Editing a nanobody against a streptococcal chromosome partition protein

The target is the chromosome partition protein of Streptococcus dysgalactiae.

Target sequence, possibly a single domain: MKESFKTNIEHSYDENYMEEVVRQTLALSNEKGNLMIEYDSLINKGHKLSVPVERNELAEYNLQDLKQIVKDLQSSRR

Starting nanobody, numbered sequentially rather than by an antibody scheme: QVKLEESGGGLVQAGGSLRLSCAASGRTSIIDIVGWFRQTPGKERELVAAILWNGDSTHYADSVKGRFTISRDNAKSTVYLQMNSLKPEDTAVYYCAAIAVRFGIVYWGPGTQVTVSS

Co-folded model of the target and the binder:
Amino acid sequence: MKESFKTNIEHSYDENYMEEVVRQTLALSNEKGNLMIEYDSLINKGHKLSVPVERNELAEYNLQDLKQIVKDLQSSRR
Amino acid sequence: QVKLEESGGGLVQAGGSLRLSCAASGRTSIIDIVGWFRQTPGKERELVAAILWNGDSTHYADSVKGRFTISRDNAKSTVYLQMNSLKPEDTAVYYCAAIAVRFGIVYWGPGTQVTVSS
């Protein structure tokens, strides 16, 4: 009972879970994309970070770190 | 990091079939899910089908269940979408997406046009 019930629930959750995970990842990727656009805008205006980050690795930062990077860049002097 | 290239699109009569391919290269180890999306002008991209990169679980949109099949060949790092019983409303640009859940990133292919004539 326990093993069979768990297996059925995991299969159902896996199917519904995949759609939800895809939706959440898309939303997260879009939010990070908007931050990266803001990052590029600030760089083009001459803002600089004290500790530089590689532009080609920017997308791999988690959302919290990416928000902080952009916030630090917004506060920097040209 | 992950590069995707779709192929197999084209013009087909209603009731016909097409098979789309999505070849992945680069840092494929970070891929968790591969999905096919489609988009018509003026509308948002719609998830059509998805498959685990390292598993057999699949998902299909209601509009394509029973007609479309997603599959994977890991030796070729390629995901396929077999589209049967095509309808004019299936006309769209189809995009392959590599979904790196752990990184919160989606990589997109450039898209391939599918046109279903009545």

Every structure and outcome here reflects a computed prediction of the interface, not a laboratory measurement.

Problem 1. Is a gain, a loss or no change in binding predicted from the nanobody edits N54S and G104N?

Solution. A loss, so the starting design remains the current lead. Binder position 54 in CDR2 makes no lasting contact either way. In CDR3, G104 grazes target T25, L28, S29 and K32, whereas asparagine packs against L28. That added packing does not explain the loss.

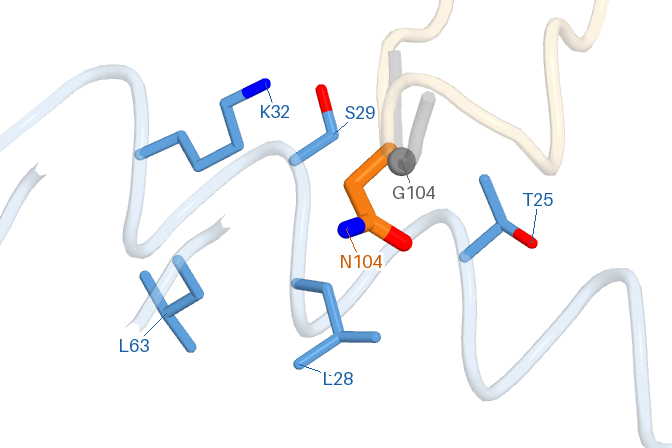
G104N near target T25, L28, S29, K32 and L63, with the old residue gray, the new one orange and the target's residues blue. Each close-up shows one of several predicted models, with close polar atoms joined by dashes; the text follows the consensus of the predictions, so the two can differ.

Problem 2. Rate T58R with V106T for its effect on predicted binding.

Solution. Very harmful, most likely. In CDR3, V106 lies against target T25, L26 and S29, with a backbone hydrogen bond to S29. Threonine keeps only the T25 contact, and the binder shifts, gaining some packing elsewhere but losing its R27 salt bridge to target E60. Position 58 stays peripheral, so the likelier cause is a hydroxyl replacing a well-packed methyl group at 106.

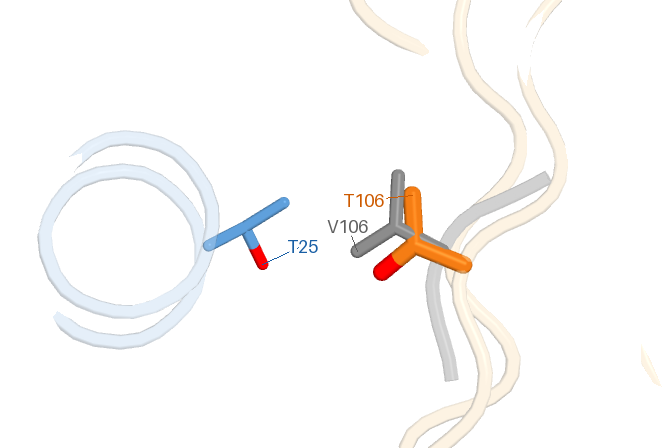
V106T beside target T25, with the current lead overlaid on the mutant's pose.

Problem 3. Could you tell me whether L52F with T58V improves the binder's predicted affinity?

Solution. No, predicted affinity is about steady, and neither edit is kept. In CDR2, L52 rests on target M18, and the larger phenylalanine reaches Y17 as well. Binder V58 only brushes M18. The site appears to have room for a ring, though the extra contact brings this mutant no evident benefit.

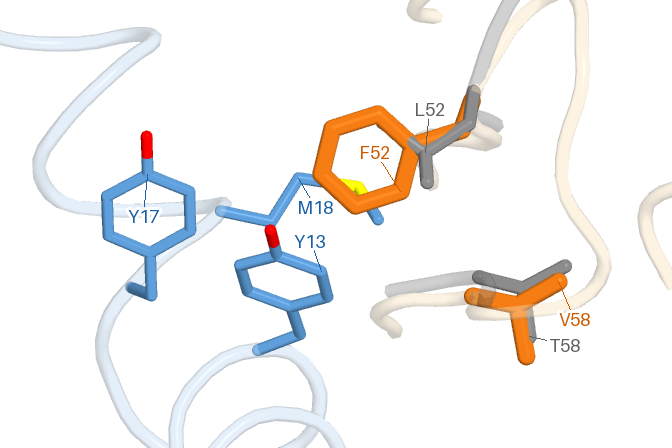
L52F and T58V with target Y13, Y17 and M18.

Problem 4. Suppose H59N and I105K were present. Would this be predicted to become a poorer binder?

Solution. Yes, a far poorer one, which cannot be placed reliably on the target. In the current lead, H59 of CDR2 sits against target M18 and E19, and I105 of CDR3 against A59. Asparagine may cover less surface than histidine, and lysine may be repelled by nearby target K32.

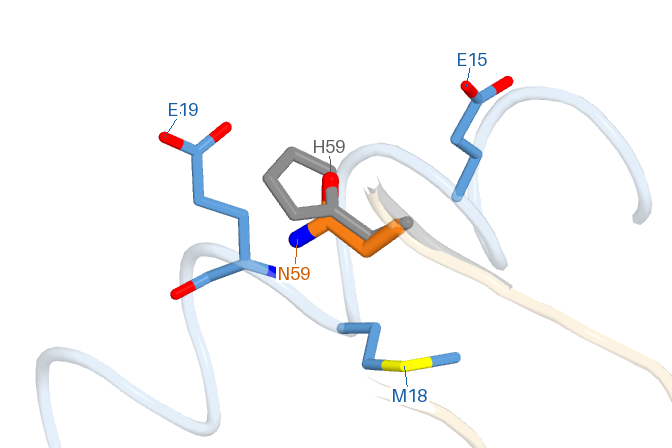
H59N with target E15, M18 and E19, overlaid on the current lead's pose.

Problem 5. Gain, loss or no change in modelled binding from A100S, F103Q and I105L?

Solution. A gain, and this CDR3 mutant becomes the current lead. Binder F103 packs against target E60, whereas glutamine hydrogen-bonds to it and retains the backbone bond to K32. An amide plausibly suits that carboxylate better than a nonpolar ring does. Binder L105 adds target S29 and K32 to the existing A59 contact, while S100, like alanine, just skims T25. This comparison alone cannot divide the credit.

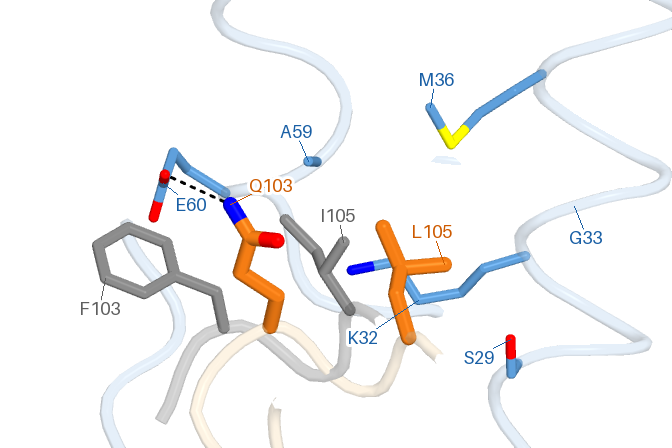
I105L and F103Q among target S29, K32, G33, M36, A59 and E60.

Problem 6. Rate I99L with Q103D as a modification to predicted binding.

Solution. Strongly harmful, most likely, with no dependable binding pose. Binder I99 in CDR3 fits against target V22 and T25, where leucine's different branching may fit poorly. Aspartate at 103 replaces a hydrogen-bond donor to target E60 with a like charge, so either edit could be responsible.

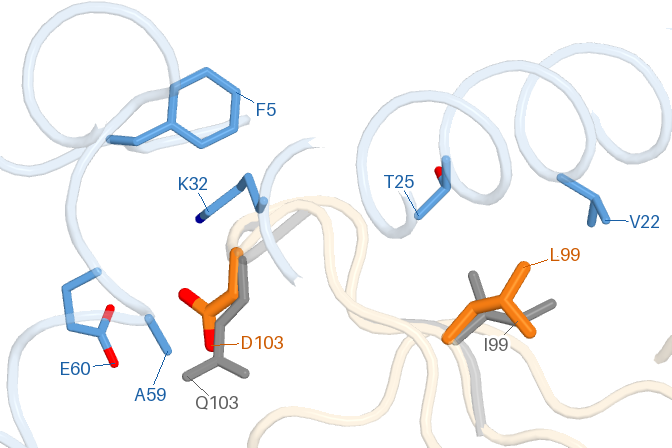
I99L and Q103D with target F5, V22, T25, K32, A59 and E60, overlaid on the current lead's pose.

Problem 7. Please tell me whether I51L with L105D improves the expected affinity.

Solution. No, expected affinity drops sharply. Binder position 51 hardly meets target M18 either way. D105 forms a salt bridge with target K32 but gives up leucine's packing against S29, K32 and A59. Binder L52 also loses target M18, and Q103 its hydrogen bond to E60. An ion pair seems a poor exchange for these contacts.

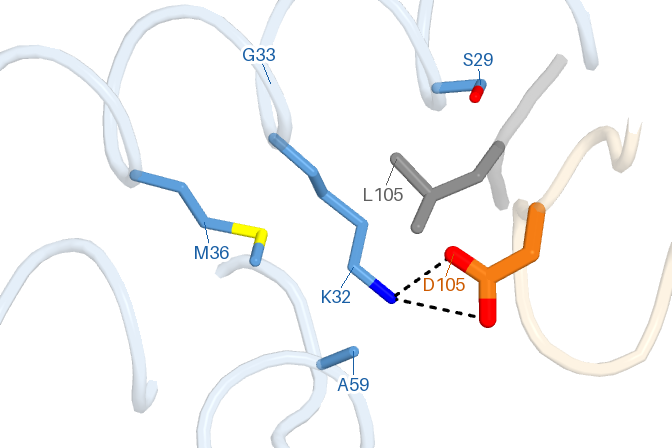
L105D with target S29, K32, G33, M36 and A59.

Problem 8. Suppose the binder carried I33L and R102Y. Would its predicted binding be poorer?

Solution. Yes, much poorer, and its placement becomes uncertain. I33 in CDR1 nestles against target M18 and V22, while R102 in CDR3 only grazes F5. The hydrophobic patch may need isoleucine's particular shape, although the new tyrosine could instead disturb CDR3.

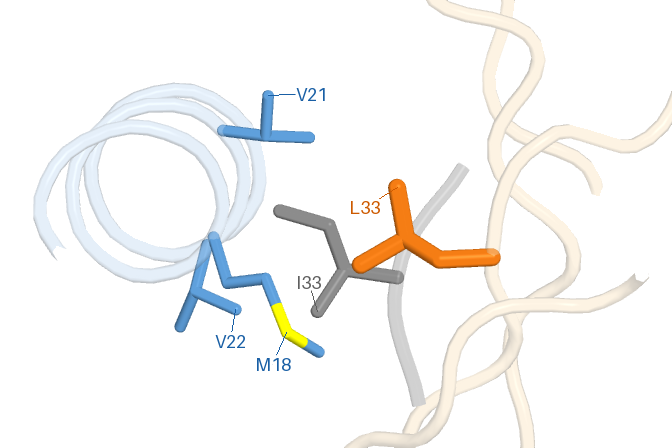
I33L facing target M18, V21 and V22.

Problem 9. Gain, loss or no change in computed binding from S57F and R102I?

Solution. A large loss, with no convincing complex. In the current lead, S57 of CDR2 hydrogen-bonds to the backbone of target Y13, which a phenylalanine side chain cannot do. Binder R102 has little contact, but both mutants that replace it fare badly, so it may matter too.

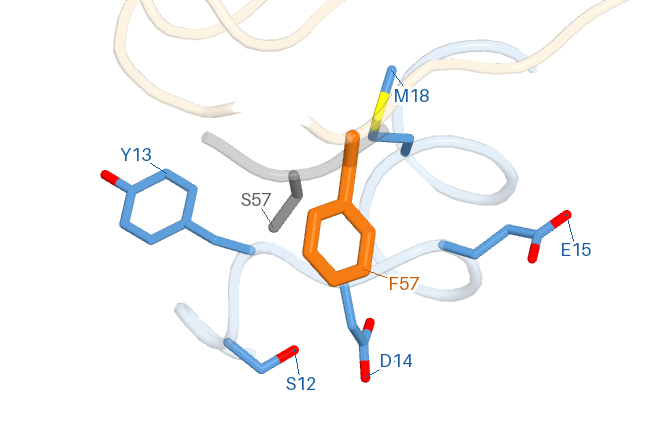
S57F near target S12, Y13, D14, E15 and M18.

Problem 10. Rate the combination of S100T, G104S and V106W for predicted binding.

Solution. Very harmful, most likely, and no trustworthy pose emerges. In the current lead, G104 shares a backbone-to-backbone hydrogen bond with target S29, V106 lies along T25, L26 and S29, and S100 scarcely reaches T25. All three edits add bulk, and tryptophan especially may crowd CDR3 off this helix.

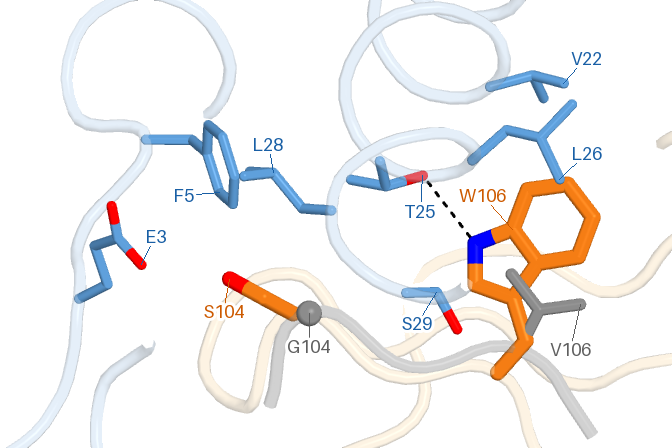
V106W and G104S with target E3, F5, V22, T25, L26, L28 and S29.

Problem 11. Could you say whether D32G, T58Q and G104N together improve modelled affinity?

Solution. No, modelled affinity falls steeply, leaving the pose in doubt. Binder D32 and T58 touch the target only lightly, at I9 and at E15 and M18 respectively. Replacing G104 may strain the backbone that bonds to target S29. However, the earlier G104N mutant still docks, so the other edits may contribute, perhaps through G32 loosening CDR1.

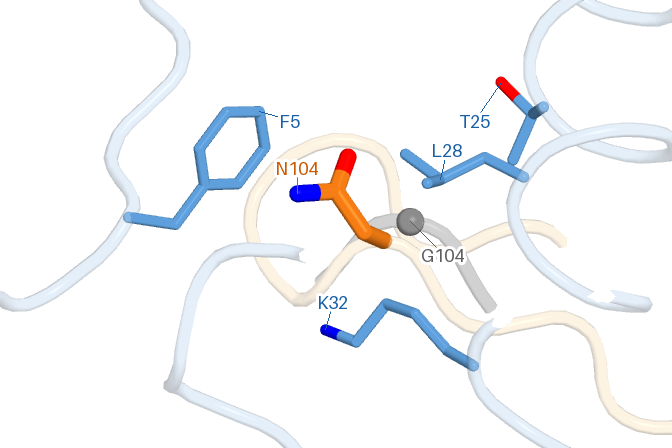
G104N with target F5, T25, L28 and K32, overlaid on the current lead's pose.

Problem 12. Suppose N54T and L105Q were present. Would a poorer binder be expected?

Solution. Yes, a far poorer one, without a settled position on the target. Binder N54 has no stable contact to lose, whereas L105 leans on target S29, K32 and A59. A polar amide probably substitutes badly for leucine against alanine and the hydrocarbon stem of lysine.

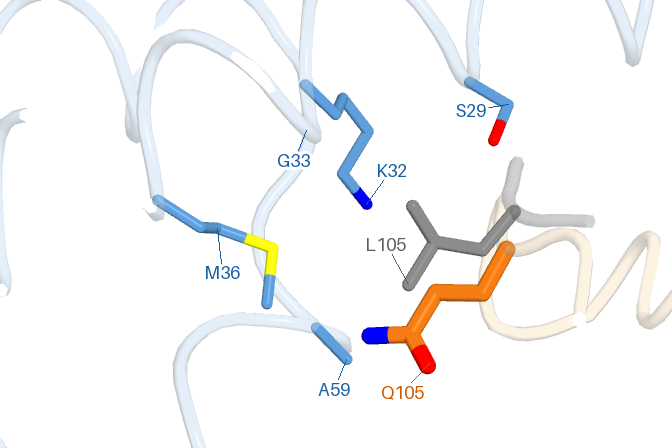
L105Q with target S29, K32, G33, M36 and A59, overlaid on the current lead's pose.

Problem 13. Gain, loss or no change in predicted binding from S57N and T58D?

Solution. A gain, and both edits join the current lead. Binder N57 preserves serine's hydrogen bond to the backbone of target Y13 and also packs against that residue. D58, like threonine, only brushes target E15 and M18. The contacts point to asparagine's longer polar side chain, but neither edit is tested alone.

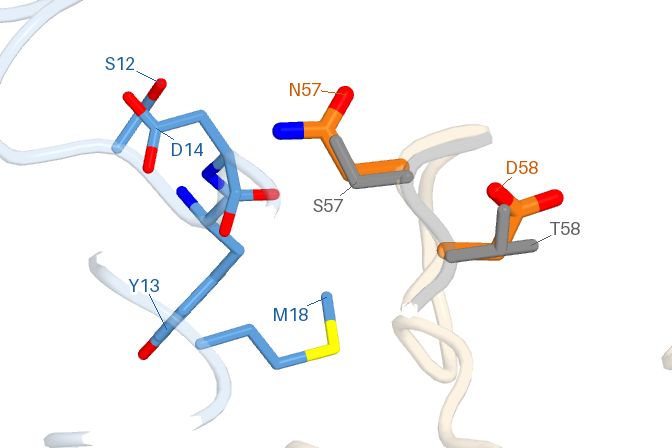
S57N and T58D near target S12, Y13, D14 and M18.

Problem 14. Rate L105F with Y107N for its effect on computed binding.

Solution. Severely harmful, most likely, as the mutant has no reliable docking arrangement. Binder L105 now fits among target S29, K32, M36 and A59, a space that may be too tight for a rigid ring. Binder Y107 only skims A59, but its replacement might remove support for CDR3.

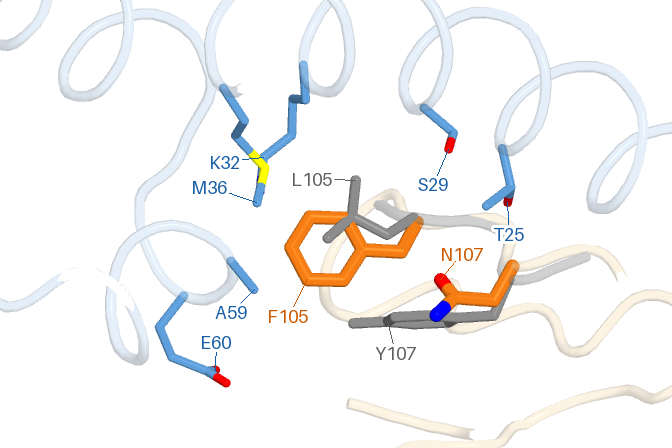
L105F and Y107N with target T25, S29, K32, M36, A59 and E60, overlaid on the current lead's pose.

Problem 15. Please tell me whether I51Q with G104Q improves predicted affinity.

Solution. No, predicted affinity drops, and the contacts do not show why. Binder Q104 keeps the backbone bond to target S29, adding packing against L28 and a hydrogen bond to the L63 backbone. Position 51 stays marginal to target M18. It usually points into a nanobody's core, where glutamine could be costly.

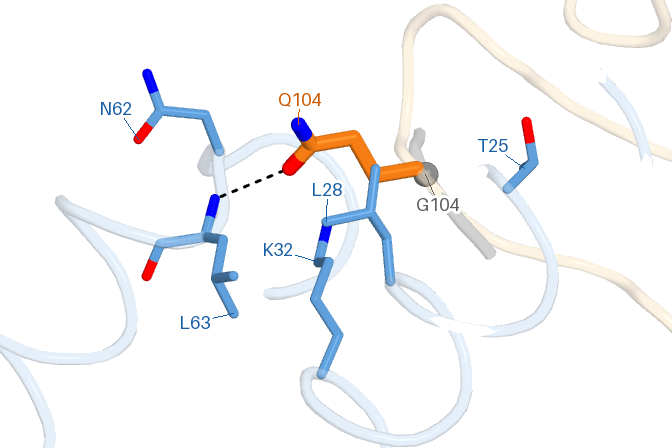
G104Q among target T25, L28, K32, N62 and L63.

Problem 16. Suppose N57S, D58T and S100A were present. Would modelled binding be poorer?

Solution. Yes, far poorer, with no credible pose. Reverting 57 and 58 removes the asparagine that packs against target Y13, but by itself would only restore the previous lead, which does dock. This mutant differs from that design by S100A alone, suggesting that serine matters alongside Q103 and L105. Its faint contact with target T25 does not explain the effect.

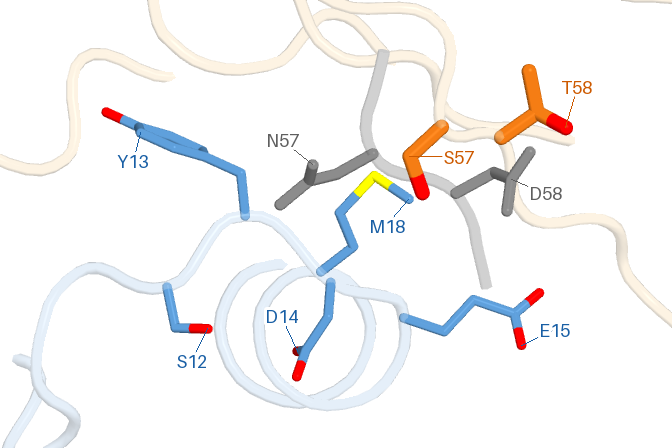
N57S and D58T with target S12, Y13, D14, E15 and M18, overlaid on the current lead's pose.

The best design overall is the mutant from Problem 13, which carries S57N, T58D, A100S, F103Q and I105L. It is predicted to bind far better than the starting nanobody, through a confidently modelled interface.

Final sequence: QVKLEESGGGLVQAGGSLRLSCAASGRTSIIDIVGWFRQTPGKERELVAAILWNGDNDHYADSVKGRFTISRDNAKSTVYLQMNSLKPEDTAVYYCAAISVRQGLVYWGPGTQVTVSS

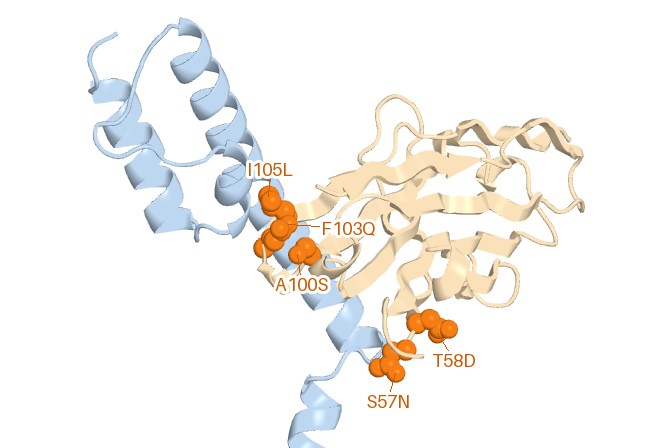
The whole final complex, with the target pale blue, the binder pale orange and side chains that differ from the start as orange spheres.

The predictions favor a closely fitted hydrophobic surface along the target helix bearing M18, V22, T25 and L26, supplied by binder I33, F37, A50, L52, I99, V106 and W108. At binder position 105 they favor leucine, set against target S29, K32, M36 and A59.

Around that surface, they favor polar partners. Binder N57 and H59 hydrogen-bond to the target backbone at Y13 and E15, respectively, and Q103 bonds to target E60. Binder R27 and K65 form salt bridges with target E60 and E15. In CDR3, G104 with its backbone bond to target S29 appears worth keeping, as does S100 despite its slight contact.

What to avoid is less certain, because the edits come in combinations. The predictions disfavor mutants with charged, polar or aromatic residues at binder 105, threonine or tryptophan at 106, aspartate at 103, phenylalanine at 57, a side chain at 104, or leucine in place of I33 or I99.